The surface this nanobody covers, on an archaeal Fe-S cluster protein, is built mainly from beta strands, flanked by loops and the end of a helix. Every structure and every effect on binding described here is computed, and none has been measured.

The target sequence is: MNSHDMYQEHVLDHFAHPRNKEHVKNANALASNVNPLCGDTIGIEIRVKEGVIKTIGFTGTGCAISQASASIITEFVKGKKISAVKRMTSDDVFDVIGVPVTNARKKCALLAFQTIRKALEGVV

The starting nanobody is: DVQLVESGGGLVQPGGSLRLSCAASGRTSSNYIMGWFRQAPGKAREFVVAILIESLTVDAVSLEGRFTISRDNAKNTVYLQINSLRPEDTAVYYCASATSVTSFRGNVPFPADYWGQGTLVTVSS

This is the structural model for those sequences.
């Protein structure tokens, strides 16, 4: 099994069995976004303590790549410092997803991360 | 464009209840995030409550849970139920929509894309 096949299986697994697709008890940072062009929606709920993402969850509907990205990215940022997440770029997100994202799918792939960034903007 | 029309305002006595409606029209498929604001005479417009995707709600902590938002997607309408009305609830109530909202420790930045024209609620004996 080559690394390309393993990455595609990783994305498919996260789509079929999403991690962190749930409401967060005692969330203290929230954001919701709607993509007006395609109708994709996402809600992000975070419990932040001492500058660290202790718990994170997502809700919403969307295409396969947006849902898989939300599952993958929320799992990746769990336990990380807010400062580290704020320094992440779009290319970092594509690397974490682990498969090529076409130009047509870039907005879907970034929706979850952009919403995480928005939820963290109010946290100093 | 989205148009928002509030209705249901009027004169009520203290302790009463009132239900406001906000009918949305236009490009309503993007109106998953709706909120209510109010503006008392001589005061700044203040956030009351919002309904987010999957019916998650956020409210202003200072209003003590007396304000409940709900949504009927089939009618493209959101409602504001106001209970235990007090004279200080006298205000023009505005409906608003946004494509994003955030909340941190009771601070709810709501960058509204569209506003209704408001409906007046007067609470007096």
């Amino acid at each position: 099994m080559n690394s390309h096949d393993m990455y595609q299986e990783h994305v498919l697994d996260h789509f079929a069995h999403p991690r962190n697709k749930e409401h967060v008890k005692n969330a203290n940072a929230l954001a919701s976004n709607v993509n007006p062009l395609c109708g994709d929606t996402i809600g992000i709920e975070i419990r932040v303590k001492e500058g660290v993402i202790k718990t994170i969850g997502f809700t919403g509907t969307g295409c396969a790549i947006s849902q898989a990205s939300a599952s993958i990215i929320t799992e990746f940022v769990k336990g990380k410092k807010i400062s580290a997440v704020k320094r992440m770029t779009s290319d970092d997100v594509f690397d974490v997803i682990g498969v090529p994202v076409t130009n047509a799918r870039k907005k879907c792939a970034l929706l979850a991360f952009q919403t995480i960034r928005k939820a963290l903007e109010g946290v100093v | 464009d989205v148009q928002l029309v509030e209705s249901g305002g009027g004169l009520v006595q203290p302790g009463g209840s009132l239900r406001l409606s906000c009918a949305a029209s236009g490009r309503t498929s993007s109106n998953y995030i709706m909120g209510w604001f109010r503006q008392a005479p001589g005061k700044a417009r203040e956030f009351v409550v919002a309904i987010l995707i999957e019916s998650l709600t956020v409210d202003a902590v200072s209003l003590e849970g007396r304000f409940t938002i709900s949504r009927d997607n089939a009618k493209n309408t959101v409602y504001l139920q106001i209970n235990s009305l007090r004279p200080e609830d006298t205000a023009v109530y505005y409906c608003a929509s946004a494509t994003s909202v955030t909340s941190f420790r009771g601070n709810v930045p709501f960058p509204a894309d569209y506003w209704g024209q408001g409906t007046l609620v007067t609470v007096s004996s």

Residues are numbered sequentially along each chain, without an antibody numbering scheme. At the start, the binder's CDR3 runs alongside a target strand, with Thr99, Val101 and Ser103 making backbone hydrogen bonds to the target's Val34, Ser32 and Leu30. CDR1 and CDR2 rest on the strands nearby. Each design makes one substitution in the running best, initially this starting sequence.

We begin in CDR2 with Glu54Asp, after which modelled binding moves plainly downward. The binder's glutamate hydrogen-bonds to the backbone of the target's Gly60. Aspartate keeps the charge with one carbon less of reach, but the variant has no reliable placement on the target, so we cannot tell which contacts change. Glutamate stays.

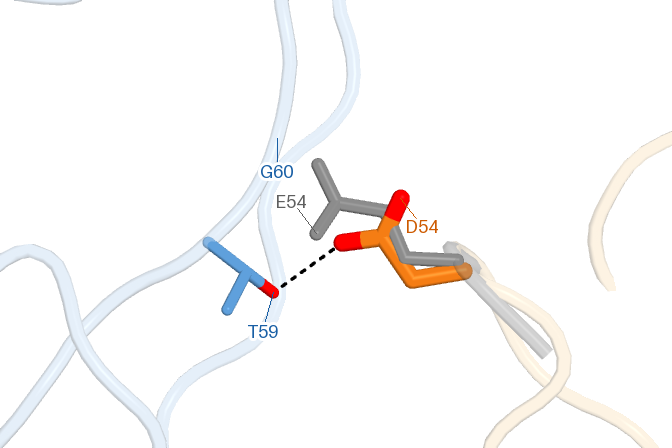
Glu54Asp beside the target's Thr59 and Gly60, with the old side chain gray, the new one orange and target residues blue. These views use one predicted model apiece and draw its polar contacts as dashes; some don't hold up in repeat predictions, and the text doesn't count them.

Next consider Glu54Gly: predicted binding improves greatly. The bond to the target's Gly60 gives way to a backbone hydrogen bond with its His23. The binder's Ile53 also gains a backbone hydrogen bond to the target's Ser32, and Ser100 goes from resting against the target's Asn33 to hydrogen-bonding with it. Glycine, tiny and flexible, probably lets the loop settle more comfortably. This design becomes the running best.

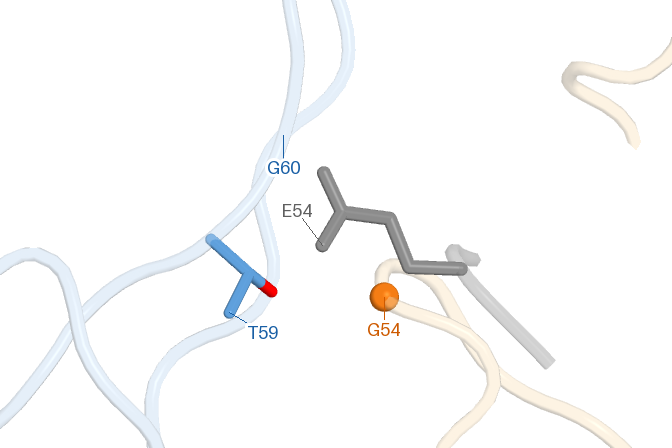
Glu54Gly, shown with the target's Thr59 and Gly60.

With Phe104Tyr in CDR3, the binder is predicted to plainly outperform the running best. Both rings lie against the target's Ala29, Gly122 and Val123, and the added hydroxyl makes no evident hydrogen bond. Elsewhere, the binder's Tyr32 gains contact with the target's Val34. The local contacts do not explain the improvement, though a polar tip may suit a partly exposed ring. Tyr104 is carried forward.

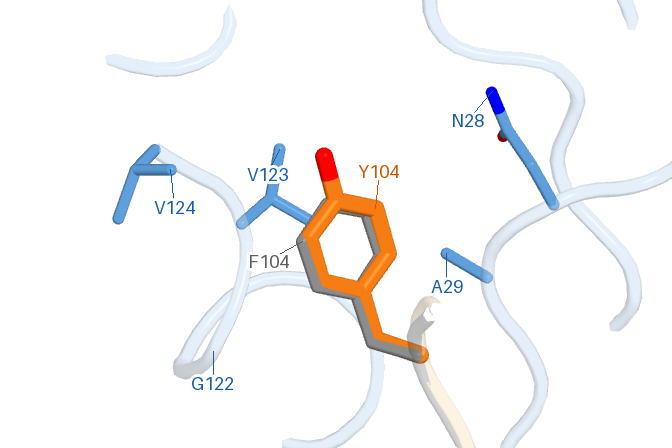
Phe104Tyr among the target's Asn28, Ala29, Gly122, Val123 and Val124.

After Gly54Thr, computed binding moves sharply downward. In this comparison the binder's glycine only grazes the target's His23 and Thr59, while the threonine variant cannot be placed with confidence. A side chain branched next to the backbone may crowd the site or restrict the shape of the loop. Glycine is retained.

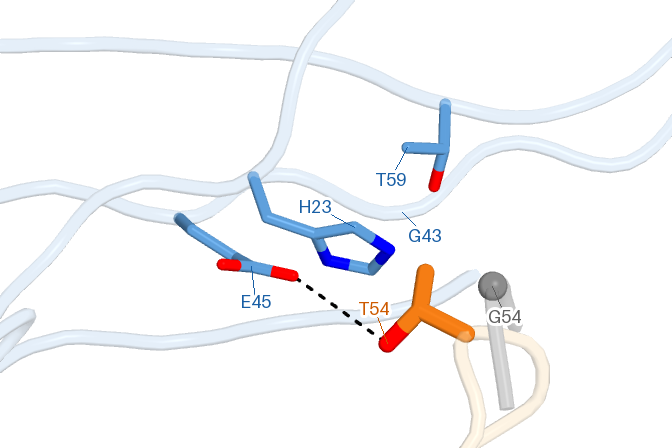
Gly54Thr near the target's His23, Gly43, Glu45 and Thr59.

For the neighbouring substitution Ile53Ser, predicted binding worsens greatly. The binder's isoleucine lies across the target's Ser32, Thr41, Ile42 and Gly43, and makes a backbone hydrogen bond to Ser32. The serine variant yields no trustworthy arrangement of the complex. A glycine in a strand leaves a hollow that a bulky nonpolar group can fill, and serine is presumably too small for the job. Isoleucine stays.

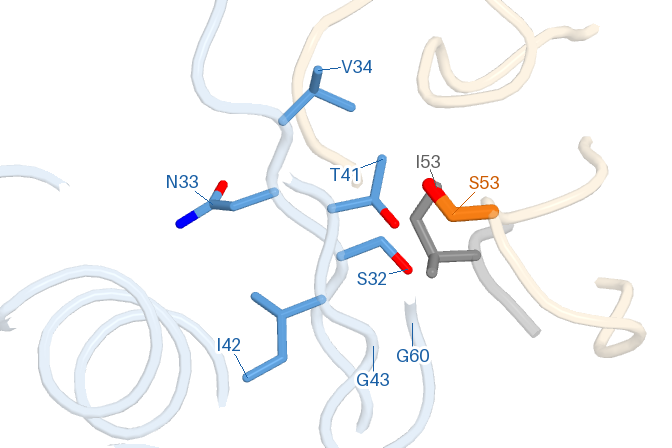
Ile53Ser, laid onto the earlier design's pose, with the target's Ser32, Asn33, Val34, Thr41, Ile42, Gly43 and Gly60.

Given Tyr104Leu, the binder is expected to underperform the running best by a wide margin. Leucine still touches the target's Gly122 and Val123 but loses Ala29, which tyrosine also covers. Hydrophobicity alone seems insufficient here, and a broad, flat ring may be needed to span the patch. Tyrosine is kept.

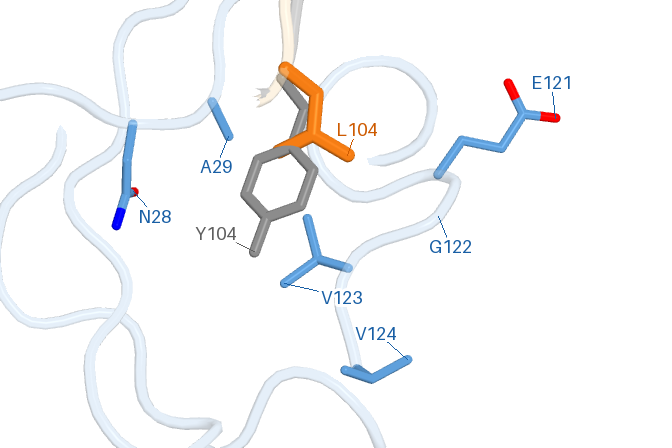
Tyr104Leu with the target's Asn28, Ala29, Glu121, Gly122, Val123 and Val124.

Following Pro109Lys, further along CDR3, modelled binding moves plainly upward. Neither residue makes lasting contact with the target, and the contacts that change are in CDR1. The binder's Thr28 and Asn31 now rest on the target's Pro36, with Asn31 hydrogen-bonding to its backbone, while Tyr32 loses the target's Val34. The effect is presumably indirect: removing a rigid proline may alter how the loops sit together. This design is the new running best.

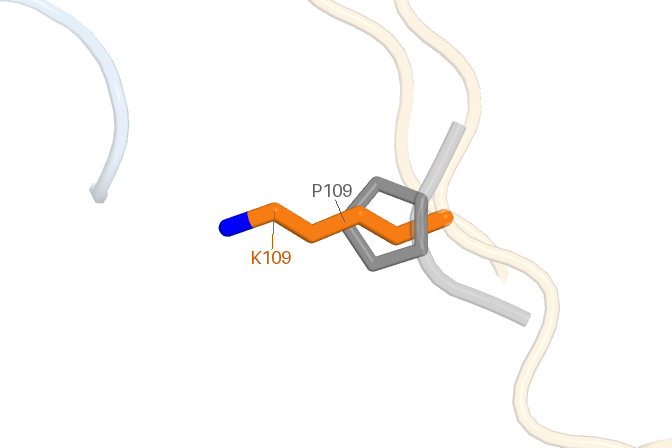
Pro109Lys, with no target residue close enough to be drawn.

Back in CDR2, with Leu52Glu, predicted binding worsens greatly. Leucine just brushes the target's Ser32, and glutamate brushes Ser32 and Thr59. The larger change is next door, where the binder's Ile53 loses its hydrogen bond to Ser32 and its packing against both Ser32 and Val34 of the target. Leucine may support that neighbour in a way a charged group cannot, and it is retained.

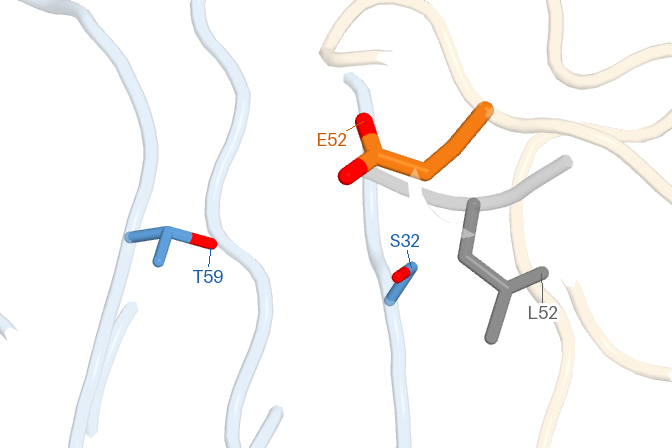
Leu52Glu beside the target's Ser32 and Thr59.

With Gly54His, the binder falls far short of the running best in the prediction. In place of glycine's backbone bond to the target's His23, histidine lies against Thr59 and Gly60 and hydrogen-bonds to the Gly60 backbone. The binder's Leu52 and Ser100 gain packing on the target's Ser32 and Asn33 respectively, but CDR1's Thr28 and Asn31 lose their hold on the target's Pro36. As with glutamate, a bond to Gly60 apparently does not repay the cost of accommodating a side chain. Glycine stays.

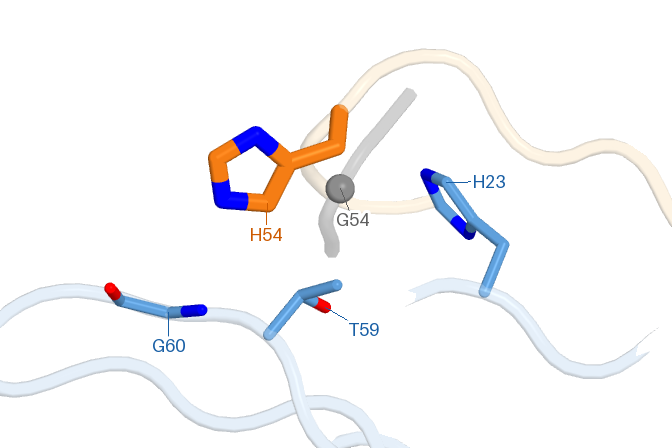
Gly54His with the target's His23, Thr59 and Gly60.

After Ser103Arg in CDR3, computed binding moves plainly downward. Both residues rest on the target's Leu30 and pair with its backbone, so the long, charged side chain finds no new partner. Meanwhile the binder's Thr28 and Asn31 again lose the target's Pro36, a distant change that the local contacts do not explain. Serine is kept.

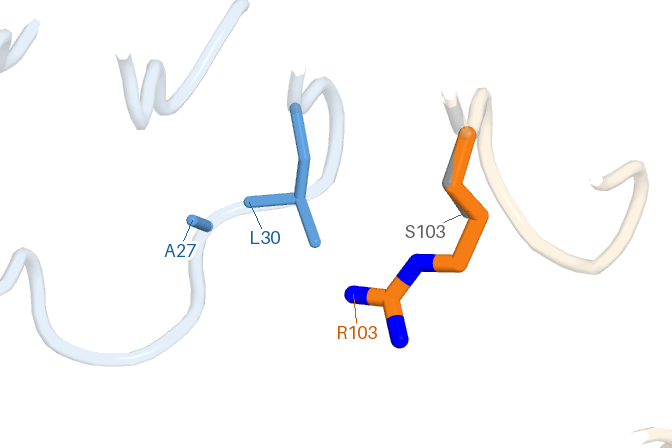
Ser103Arg near the target's Ala27 and Leu30.

Turning to Ala98Ser, we find that predicted binding holds about level. Both small residues sit at the base of the binder's CDR3 and only graze the target's Val34. The added hydroxyl seems to have little to gain or disturb, and the running best keeps alanine.

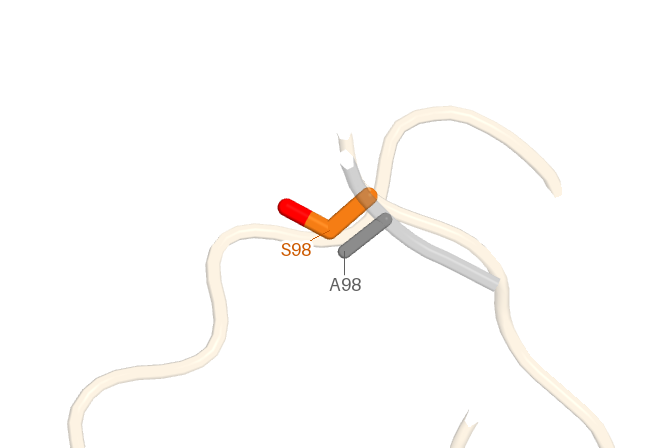
Ala98Ser, with no target residue near enough to appear.

With Ser100Ala, the binder is expected to perform much like the running best. Serine's hydrogen bond to the target's Asn33 disappears, and alanine instead rests against Lys118 in the target's helix. The two contacts may be of similar worth, or neither may matter much. Serine stays.

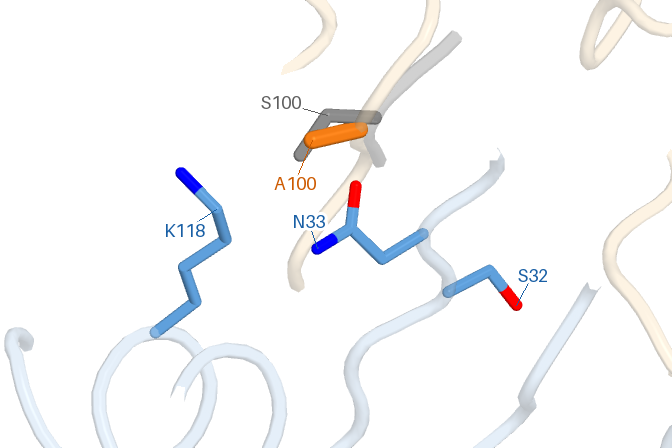
Ser100Ala among the target's Ser32, Asn33 and Lys118.

After Tyr104Asp, modelled binding moves plainly downward. Tyrosine here covers the target's Asn28, Ala29, Gly122 and Val123, whereas aspartate loses Ala29 and only skims the other three. Since nonpolar leucine also fares poorly, the missing ring is a likelier common cause than charge. Tyrosine remains.

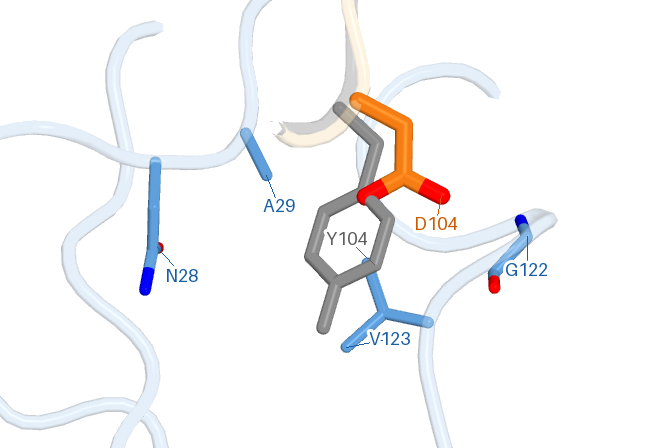
Tyr104Asp with the target's Asn28, Ala29, Gly122 and Val123.

When Ile53Ser is made again, now with Lys109 present, predicted binding worsens greatly. Isoleucine spans the target's Ser32, Val34, Thr41, Ile42 and Gly43. Serine still hydrogen-bonds to Ser32 but packs only against Thr41. The binder's Leu52 gains contact with the target's Ser32, while Thr28 and Asn31 lose the target's Pro36. This suggests that nonpolar bulk is what position 53 contributes, and isoleucine is kept.

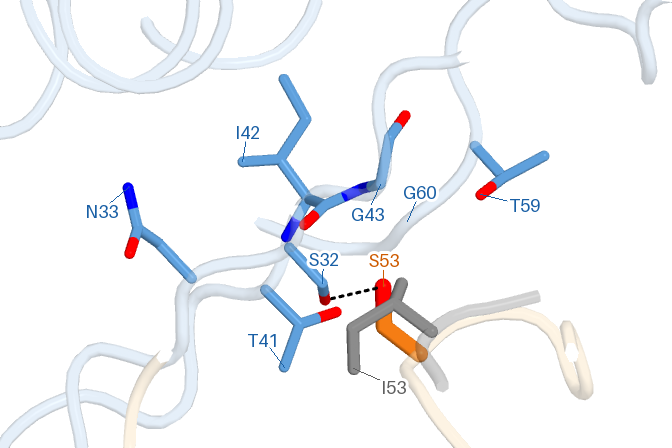
Ile53Ser with the target's Ser32, Asn33, Thr41, Ile42, Gly43, Thr59 and Gly60.

With Ser103Asn, the binder is predicted to plainly underperform the running best. Asparagine keeps serine's backbone hydrogen bond and packing with the target's Leu30, so the contacts offer no explanation. Both replacements tried here are larger than serine, which hints at a preference for a small side chain. Serine is retained.

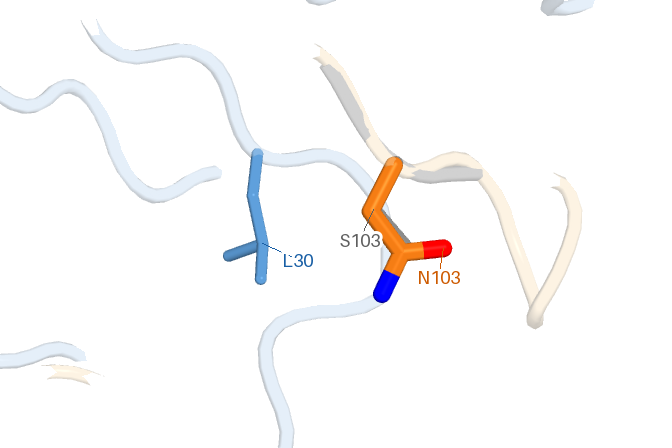
Ser103Asn beside the target's Leu30.

The best design overall carries Glu54Gly, Phe104Tyr and Pro109Lys. It is predicted to bind far better than the starting nanobody, and its interface is modelled with confidence.

Its sequence is: DVQLVESGGGLVQPGGSLRLSCAASGRTSSNYIMGWFRQAPGKAREFVVAILIGSLTVDAVSLEGRFTISRDNAKNTVYLQINSLRPEDTAVYYCASATSVTSYRGNVKFPADYWGQGTLVTVSS

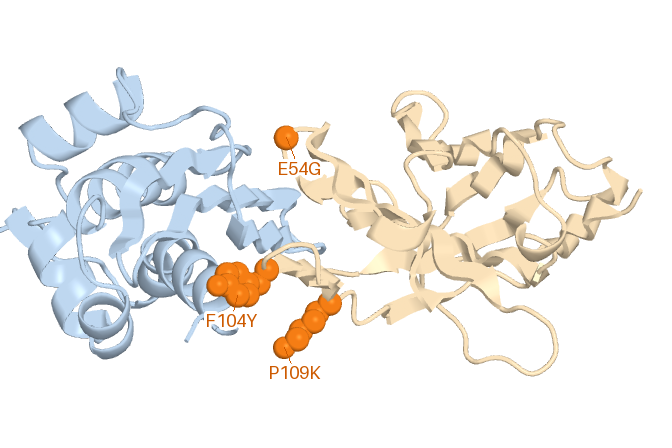
The whole final complex, with the target pale blue, the binder pale orange and the side chains that differ from the start as orange spheres.

For this target, the predictions favor a binder whose CDR3 pairs backbone to backbone with the exposed strand, through Thr99, Val101, Ser103 and Arg105 against the target's Val34, Ser32, Leu30 and Asn28. Two side chains appear to anchor that pairing: a bulky nonpolar isoleucine at binder position 53, over the target's Thr41 to Gly43, and an aromatic ring at 104, preferably tyrosine, over the target's Ala29, Gly122 and Val123. The predictions also favor glycine at 54, leucine at 52, a small serine at 103, and lysine over proline at 109, which comes with CDR1 contact to the target's Pro36. Binder positions 98 and 100 accept either alanine or serine. The changes to avoid, on this computed evidence, are adding a side chain at 54, shrinking 53, putting a negative charge at 52, enlarging 103 and removing the ring at 104.